Researcher: The target is a bacterial carrier domain-containing protein: MINAEKIIEIISSTGVVKDMSKFDPKKSFSDNGIDSLDSFTVFLAVEEQLGVKFSDEESVKIKSAAEMVDLLNSR

The starting nanobody, numbered sequentially like the target, is: QVQLQESGGGLVQAGGSLRLSCAASGSLFSNDIAGWYRQAPGKQRELVAAIRSAAFLGYANSVKGRFTISRDNAANTVYLQMNSLKPEDTAVYYCNVIRPLGPGVKDSYWGQGTQVTVSS

Backbone model:
Amino acid sequence: MINAEKIIEIISSTGVVKDMSKFDPKKSFSDNGIDSLDSFTVFLAVEEQLGVKFSDEESVKIKSAAEMVDLLNSR
Amino acid sequence: QVQLQESGGGLVQAGGSLRLSCAASGSLFSNDIAGWYRQAPGKQRELVAAIRSAAFLGYANSVKGRFTISRDNAANTVYLQMNSLKPEDTAVYYCNVIRPLGPGVKDSYWGQGTQVTVSS
Repeated sequence: MINAEKIIEIISSTGVVKDMSKFDPKKSFSDNGIDSLDSFTVFLAVEEQLGVKFSDEESVKIKSAAEMVDLLNSR
Repeated sequence: QVQLQESGGGLVQAGGSLRLSCAASGSLFSNDIAGWYRQAPGKQRELVAAIRSAAFLGYANSVKGRFTISRDNAANTVYLQMNSLKPEDTAVYYCNVIRPLGPGVKDSYWGQGTQVTVSS
């Protein structure tokens, strides 16, 4: 079971978020100031660190860290 | 091992277009991640576009709407179509491919770069 804290830690490790204290995992990546290249980087970092792969359909559907956690735990 | 060779760079006037190609010396796998980086004199190398598939790609805000990344796995080639070029796009452009091999394991390949110069 993947917890939200692990995903937040991975996002922090990418450096795409300037101020993690203002990051809201329930808000969309774009509402957190994460652009398309940064969100691409986050998806790849999660795949690499957790040994998982997101399908193209999943990559389009997941809009937030919370949704990512829910999807990974529904597998 | 994958070797990458960029081509298509050159001198172009502002507002013009260039298409960069990155030819791979072997098959590009569907899970490979291709990217274009650029480095202007005195600046750090920056990622401008990356792609895994037509549905999974991204662009830096500075090039969004002007640059299009694509890949042709049958031709083992990655492209960067650069439109509406500006003097600030002047840089050496590098192709990069990352090949995931397993959890925490990946290969990374770089081309030698191609110069793009945009004159006013």

Modeller: Every structure and binding outcome here is a prediction from a modelled interface, not a measurement.

Researcher: S53R, in the binder's CDR2: keep or toss?

Modeller: Toss; predicted binding worsens, so the starting design remains the template, our best so far. Ser53 hydrogen-bonds to target Asp56. Arginine makes a salt bridge there and reaches the target's Phe54 backbone, but binder Lys106 loses its bridge to target Glu48, which may offset the gains.

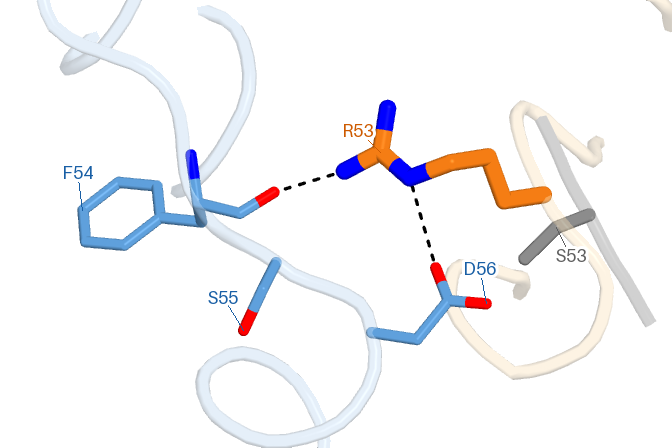
S53R, with the old side chain gray, the new one orange, and target Phe54, Ser55 and Asp56 blue. Only one of the repeated predictions is pictured each time, with dashes for its possible hydrogen bonds; a bond that most other predictions lack is treated as absent in the text.

Researcher: How does the mutant with A50D, R52H and Y59W in CDR2, plus G104Y in CDR3, rank against the template?

Modeller: Far below it in predicted binding. No reliable pose emerges. In the template, Ala50 rests against target Phe40 and Arg52 pairs with target Glu47. Placing a charge by that ring or losing the pair could hurt, but the four swaps cannot be separated.

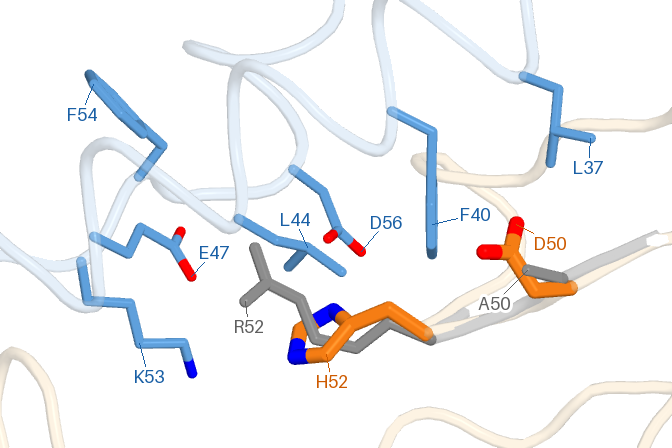
R52H and A50D laid onto the template's pose, near target Phe40 and Glu47.

Researcher: How do R52N and Y59W together alter the interaction?

Modeller: The predicted interaction is greatly diminished, and the binder's placement is uncertain. Neutral asparagine cannot replace Arg52's salt bridge to target Glu47. Tyr59 has a backbone hydrogen bond to target Ser36, and a bulkier tryptophan there may share the blame.

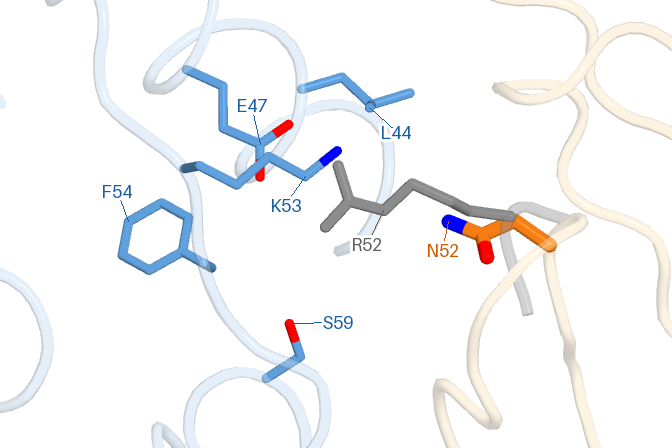
R52N near target Leu44, Glu47 and Phe54.

Researcher: A55L in CDR2: keep or toss?

Modeller: Keep; predicted binding improves, and Leu55 enters the template. Both residues lie against target Asp56. Leucine probably covers more surface, though it gains no new partner.

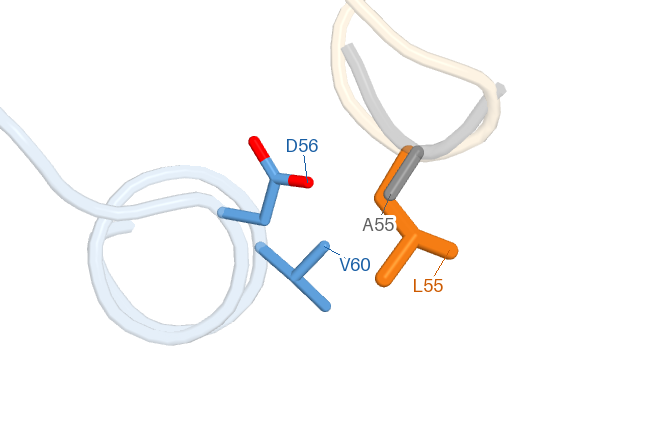
A55L with target Asp56 and Val60.

Researcher: Where does N31D, in CDR1, rank?

Modeller: About level with the template in predicted binding, so Asn31 stays. Its hydrogen bond to target Lys53 becomes a salt bridge. The cost of drawing charges out of water may cancel the added attraction.

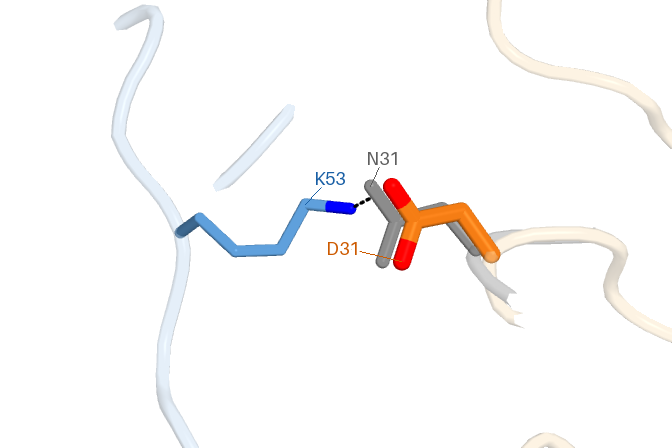
N31D with target Lys53.

Researcher: What does R52I do to the interaction?

Modeller: It is predicted to weaken greatly. Arg52 pairs with target Glu47 and hydrogen-bonds to the target's Phe54 backbone. Isoleucine's side chain can do neither, and the mutant has no dependable pose. This lone swap suggests the position needs polar or charged chemistry.

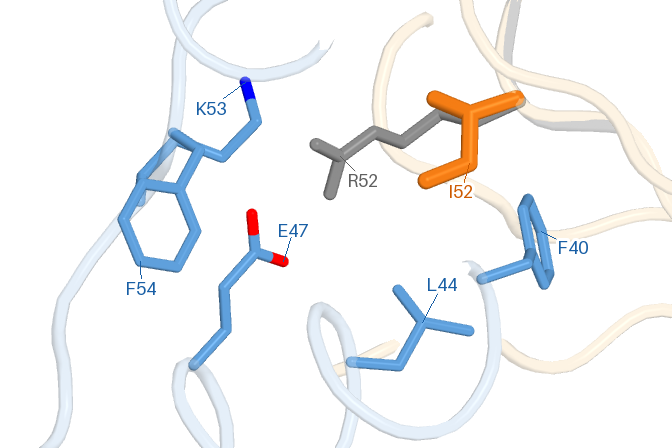
R52I laid onto the template's pose, near target Glu47, Lys53 and Phe54.

Researcher: And R52K: keep or toss?

Modeller: Keep; modelled binding improves, and Lys52 joins the template. Lysine retains the bridge to target Glu47, gives up the Phe54 bond, and no longer crowds the target's positive Lys53. Binder Leu55 gains a backbone hydrogen bond to target Asp56 and contact with Val60, while binder Phe56 reaches Glu47. The slimmer cation may let the loop settle better.

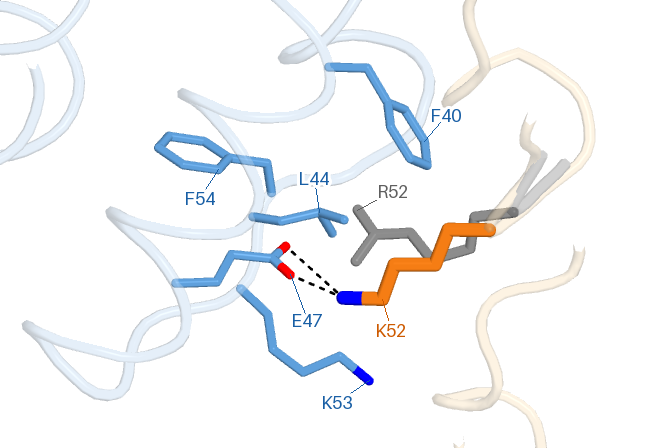
R52K with target Phe40, Glu47 and Lys53.

Researcher: How does L57G, in CDR2, compare with the template?

Modeller: It falls far below in predicted binding. Either residue only grazes target Ser36 and Phe40. However, binder Leu55 and Phe56 lose their backbone hydrogen bonds to target Asp56, and Phe56 leaves target Leu44. Glycine's flexibility probably loosens the loop that positions them.

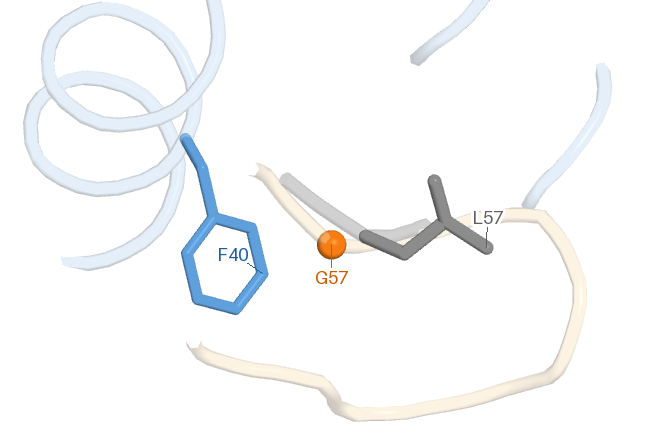
L57G beside target Phe40.

Researcher: How does N31K alter the interaction?

Modeller: It leaves the predicted interaction essentially unaltered, and the template stands. The hydrogen bond to target Lys53 disappears with no lasting replacement, which suggests that contact is dispensable.

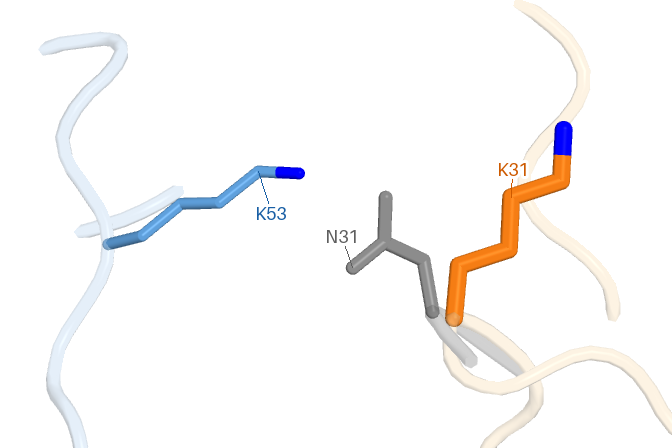
N31K with target Lys53.

Researcher: I51M, F56Y and L57I in CDR2, with K106H in CDR3: keep or toss?

Modeller: Toss; predicted binding worsens sharply, with no trustworthy pose. Binder Phe56 nestles among target Phe40, Phe43, Leu44, Glu47 and Ser59, whereas the other three positions only brush the target. Tyrosine's hydroxyl may suit that largely oily pocket poorly, but its effect is not isolated.

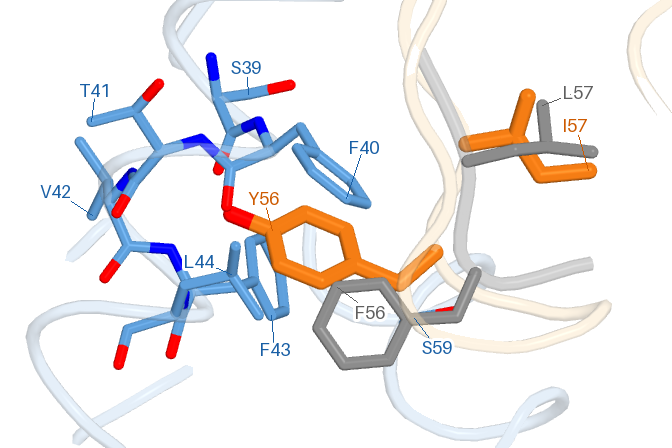
F56Y and L57I laid onto the template's pose, near target Phe40, Phe43 and Leu44.

Researcher: Where does S30D in CDR1 with A54R in CDR2 rank?

Modeller: Above the template in predicted binding, so both carry forward. Before and after, position 30 has no stable partner and position 54 only skims target Asp56. Arginine might be attracted to that acidic region, but the contacts do not explain the gain.

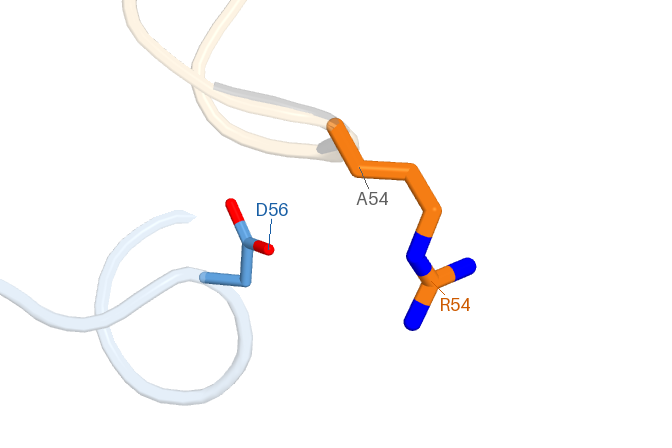
A54R beside target Asp56.

Researcher: What do F56D and G104S do to the interaction?

Modeller: They greatly diminish it in the prediction, leaving the pose unresolved. Aspartate replaces the ring lying against target Phe40 and Phe43, and would bring negative charge near Glu47. That seems the likelier cause, since binder Gly104 hardly meets target Glu48, though serine could also disturb CDR3.

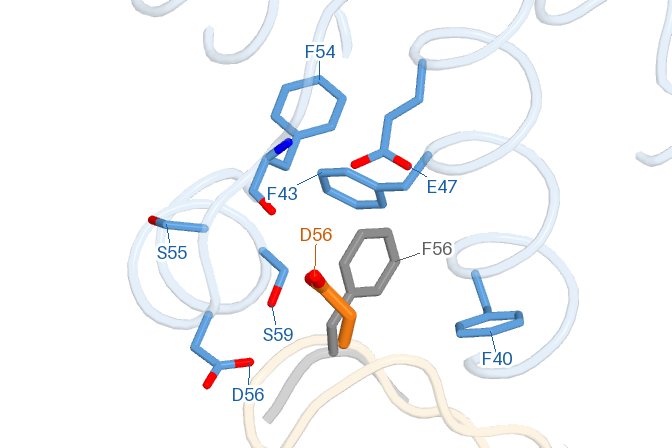
F56D laid onto the template's pose, near target Phe40, Phe43 and Glu47.

Researcher: G58A in CDR2: keep or toss?

Modeller: Either; predicted binding is about the same, and Gly58 stays. The added methyl turns glancing contact with target Ser36, Leu37 and Phe40 into packing, but binder Phe56 loses target Leu44. The two effects may cancel.

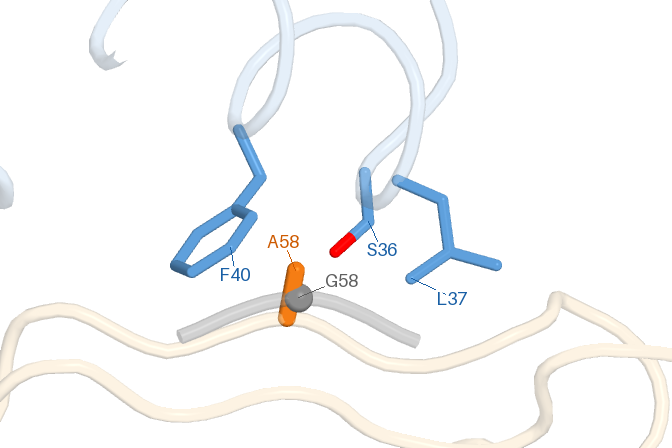
G58A with target Ser36, Leu37 and Phe40.

Researcher: How does the mutant with N31D and A34P in CDR1, A50V in CDR2 and G102R in CDR3 rank?

Modeller: Above the template in predicted binding, and all four swaps are adopted. Asp31 turns a hydrogen bond with target Lys53 into a salt bridge, although that swap alone is neutral in the earlier template. Val50 offers target Phe40 more nonpolar surface than alanine does. Positions 34 and 102 still have no regular target contact. Fuller packing or altered loop shape could help, but no single swap earns the credit.

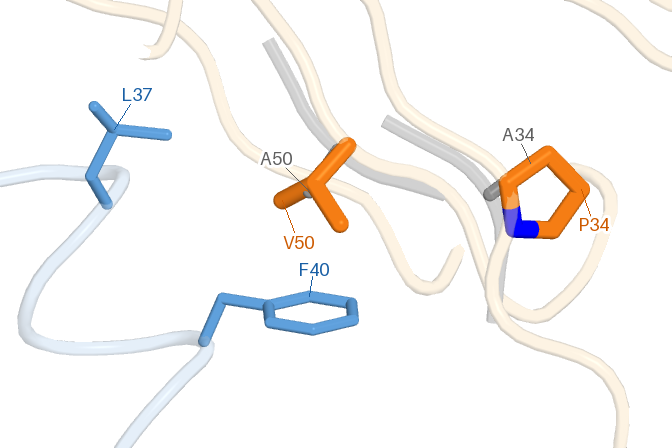
A50V and A34P with target Leu37 and Phe40.

Researcher: How does F56I alter the interaction?

Modeller: The modelled interaction is much diminished. Isoleucine still touches target Phe40 and Ser59 but loses Phe43, Glu47 and the backbone hydrogen bond to Asp56. Binder Arg54 and Leu55 lose their bonds to that aspartate too. A short, branched side chain apparently cannot stand in for the flat ring, despite new contacts elsewhere.

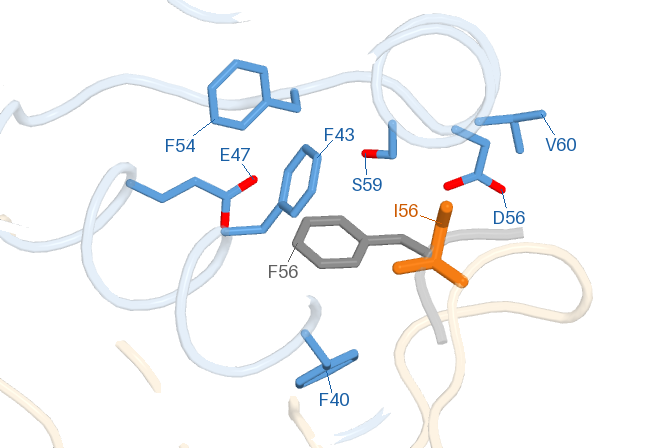
F56I with target Phe40, Phe43, Asp56 and Ser59.

Researcher: L55I: keep or toss?

Modeller: Toss; predicted binding is far worse. Isoleucine touches target Glu57 instead of Val60 and loses the backbone hydrogen bond to target Asp56, as does binder Arg54. Binder Lys52 also loses its bridge to target Glu47. Branching closer to the backbone probably shifts the loop, even with size unchanged.

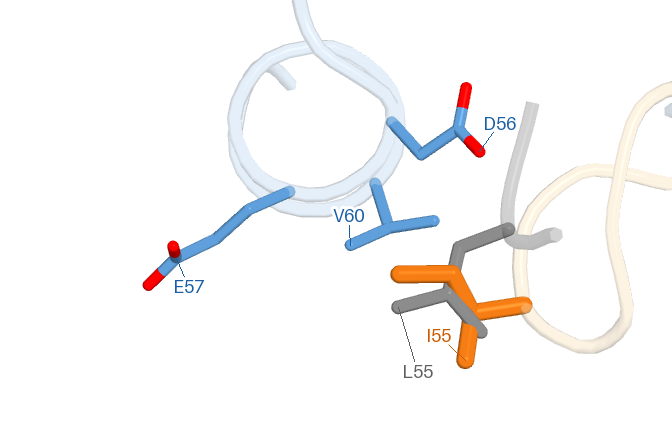
L55I with target Asp56, Glu57 and Val60.

Researcher: Where does the combination of P34A, K52R, R54A and K106S rank?

Modeller: Below the template in predicted binding. Ser106 loses lysine's salt bridge to target Glu48. Arg52 regains the target's Phe54 backbone but presses against Lys53, and binder Phe56 loses its backbone bond to target Asp56. Ala54 keeps its own backbone bond, and position 34 still has no steady partner. This fits the earlier preference for Lys52, though any of the swaps may contribute.

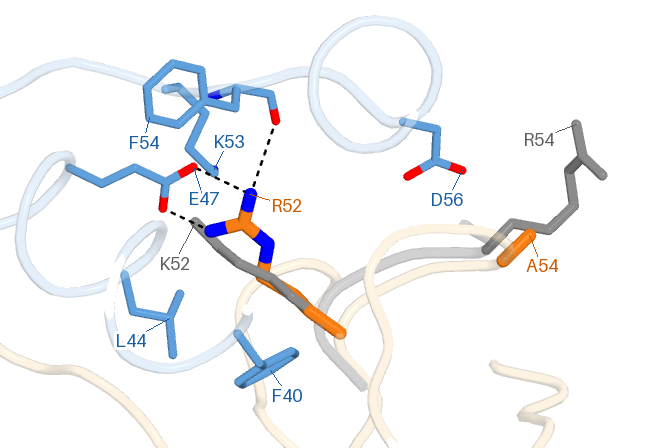
K52R and R54A with target Glu47, Lys53, Phe54 and Asp56.

Researcher: What does F56W do to the interaction?

Modeller: It is expected to weaken greatly. Tryptophan keeps phenylalanine's partners and adds target Leu44 and Phe54, but binder Lys52 loses its bridge to target Glu47. The larger ring seems to gain its contacts at the expense of a more valuable one.

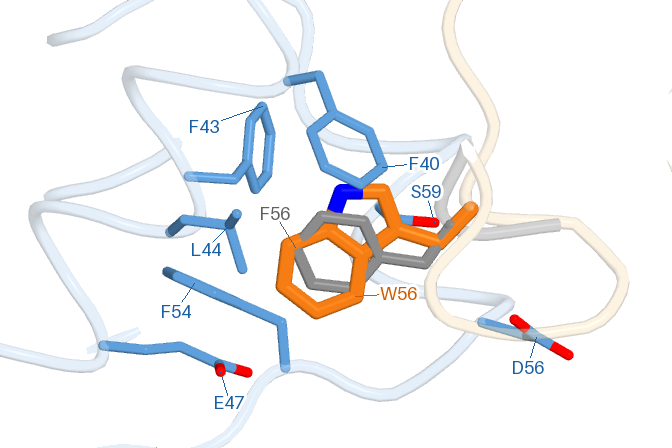
F56W with target Phe40, Phe43, Leu44 and Glu47.

Researcher: F56S with K106N: keep or toss?

Modeller: Toss; predicted binding drops steeply, and no convincing pose remains. Small, polar serine is unlikely to cover target Phe40 and Phe43, and asparagine cannot form Lys106's salt bridge with target Glu48. Both losses may matter.

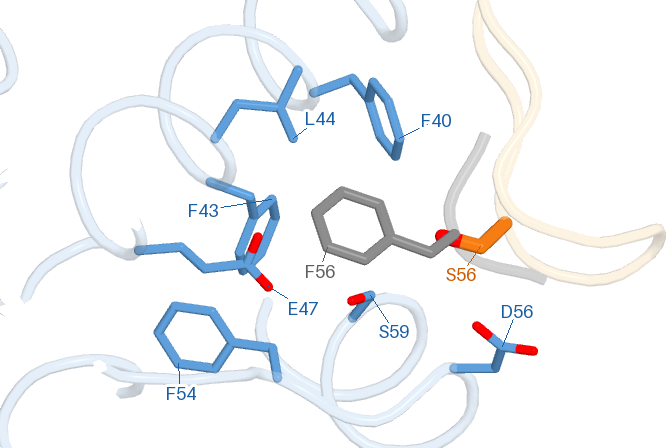
F56S near target Phe40, Phe43 and Glu47.

Researcher: Which design comes out best overall?

Modeller: The template carrying S30D, N31D, A34P, A50V, R52K, A54R, A55L and G102R. Its predicted binding is far better than the starting design's, and its interface is modelled with confidence.

Its sequence is: QVQLQESGGGLVQAGGSLRLSCAASGSLFDDDIPGWYRQAPGKQRELVAVIKSRLFLGYANSVKGRFTISRDNAANTVYLQMNSLKPEDTAVYYCNVIRPLRPGVKDSYWGQGTQVTVSS

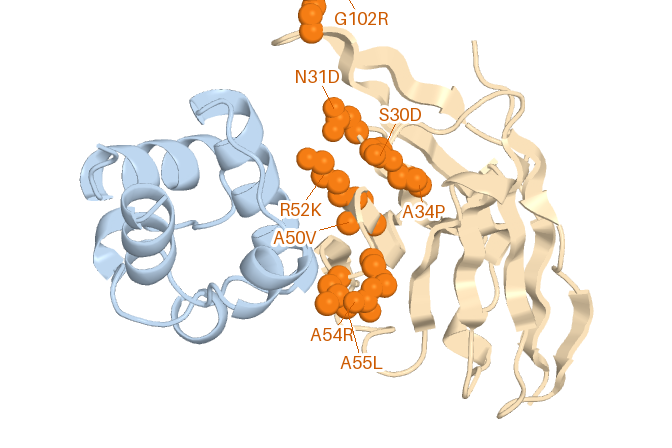
The whole final complex, with the target pale blue, the binder pale orange, and side chains that differ from the start as orange spheres.

Researcher: What does this target want from a binder?

Modeller: The predictions favor a CDR2 that covers the target's hydrophobic patch while engaging the acids beside it. Binder position 56 does best as phenylalanine, against target Phe40 and Phe43. Position 52 favors a positive charge facing target Glu47, with lysine ahead of arginine. Position 55 favors leucine, against target Asp56 and Val60. That aspartate also takes hydrogen bonds from binder Ser53 and the backbone of residues 54 to 56, an arrangement that binder Leu57 appears to support.

Around this core, the binder's nonpolar Ile33 and Val50 meet target Phe40, and framework Leu47 meets target Leu37. The backbone of binder Tyr59 bonds to target Ser36, and binder Lys106 pairs with target Glu48. Position 31, facing target Lys53, tolerates either charge.

The predictions argue against isoleucine or tryptophan at binder position 56, isoleucine at 52 or 55, arginine at 53 and glycine at 57. They favor preserving the loop's backbone bonds and the bridge to target Glu47 over simply adding contacts.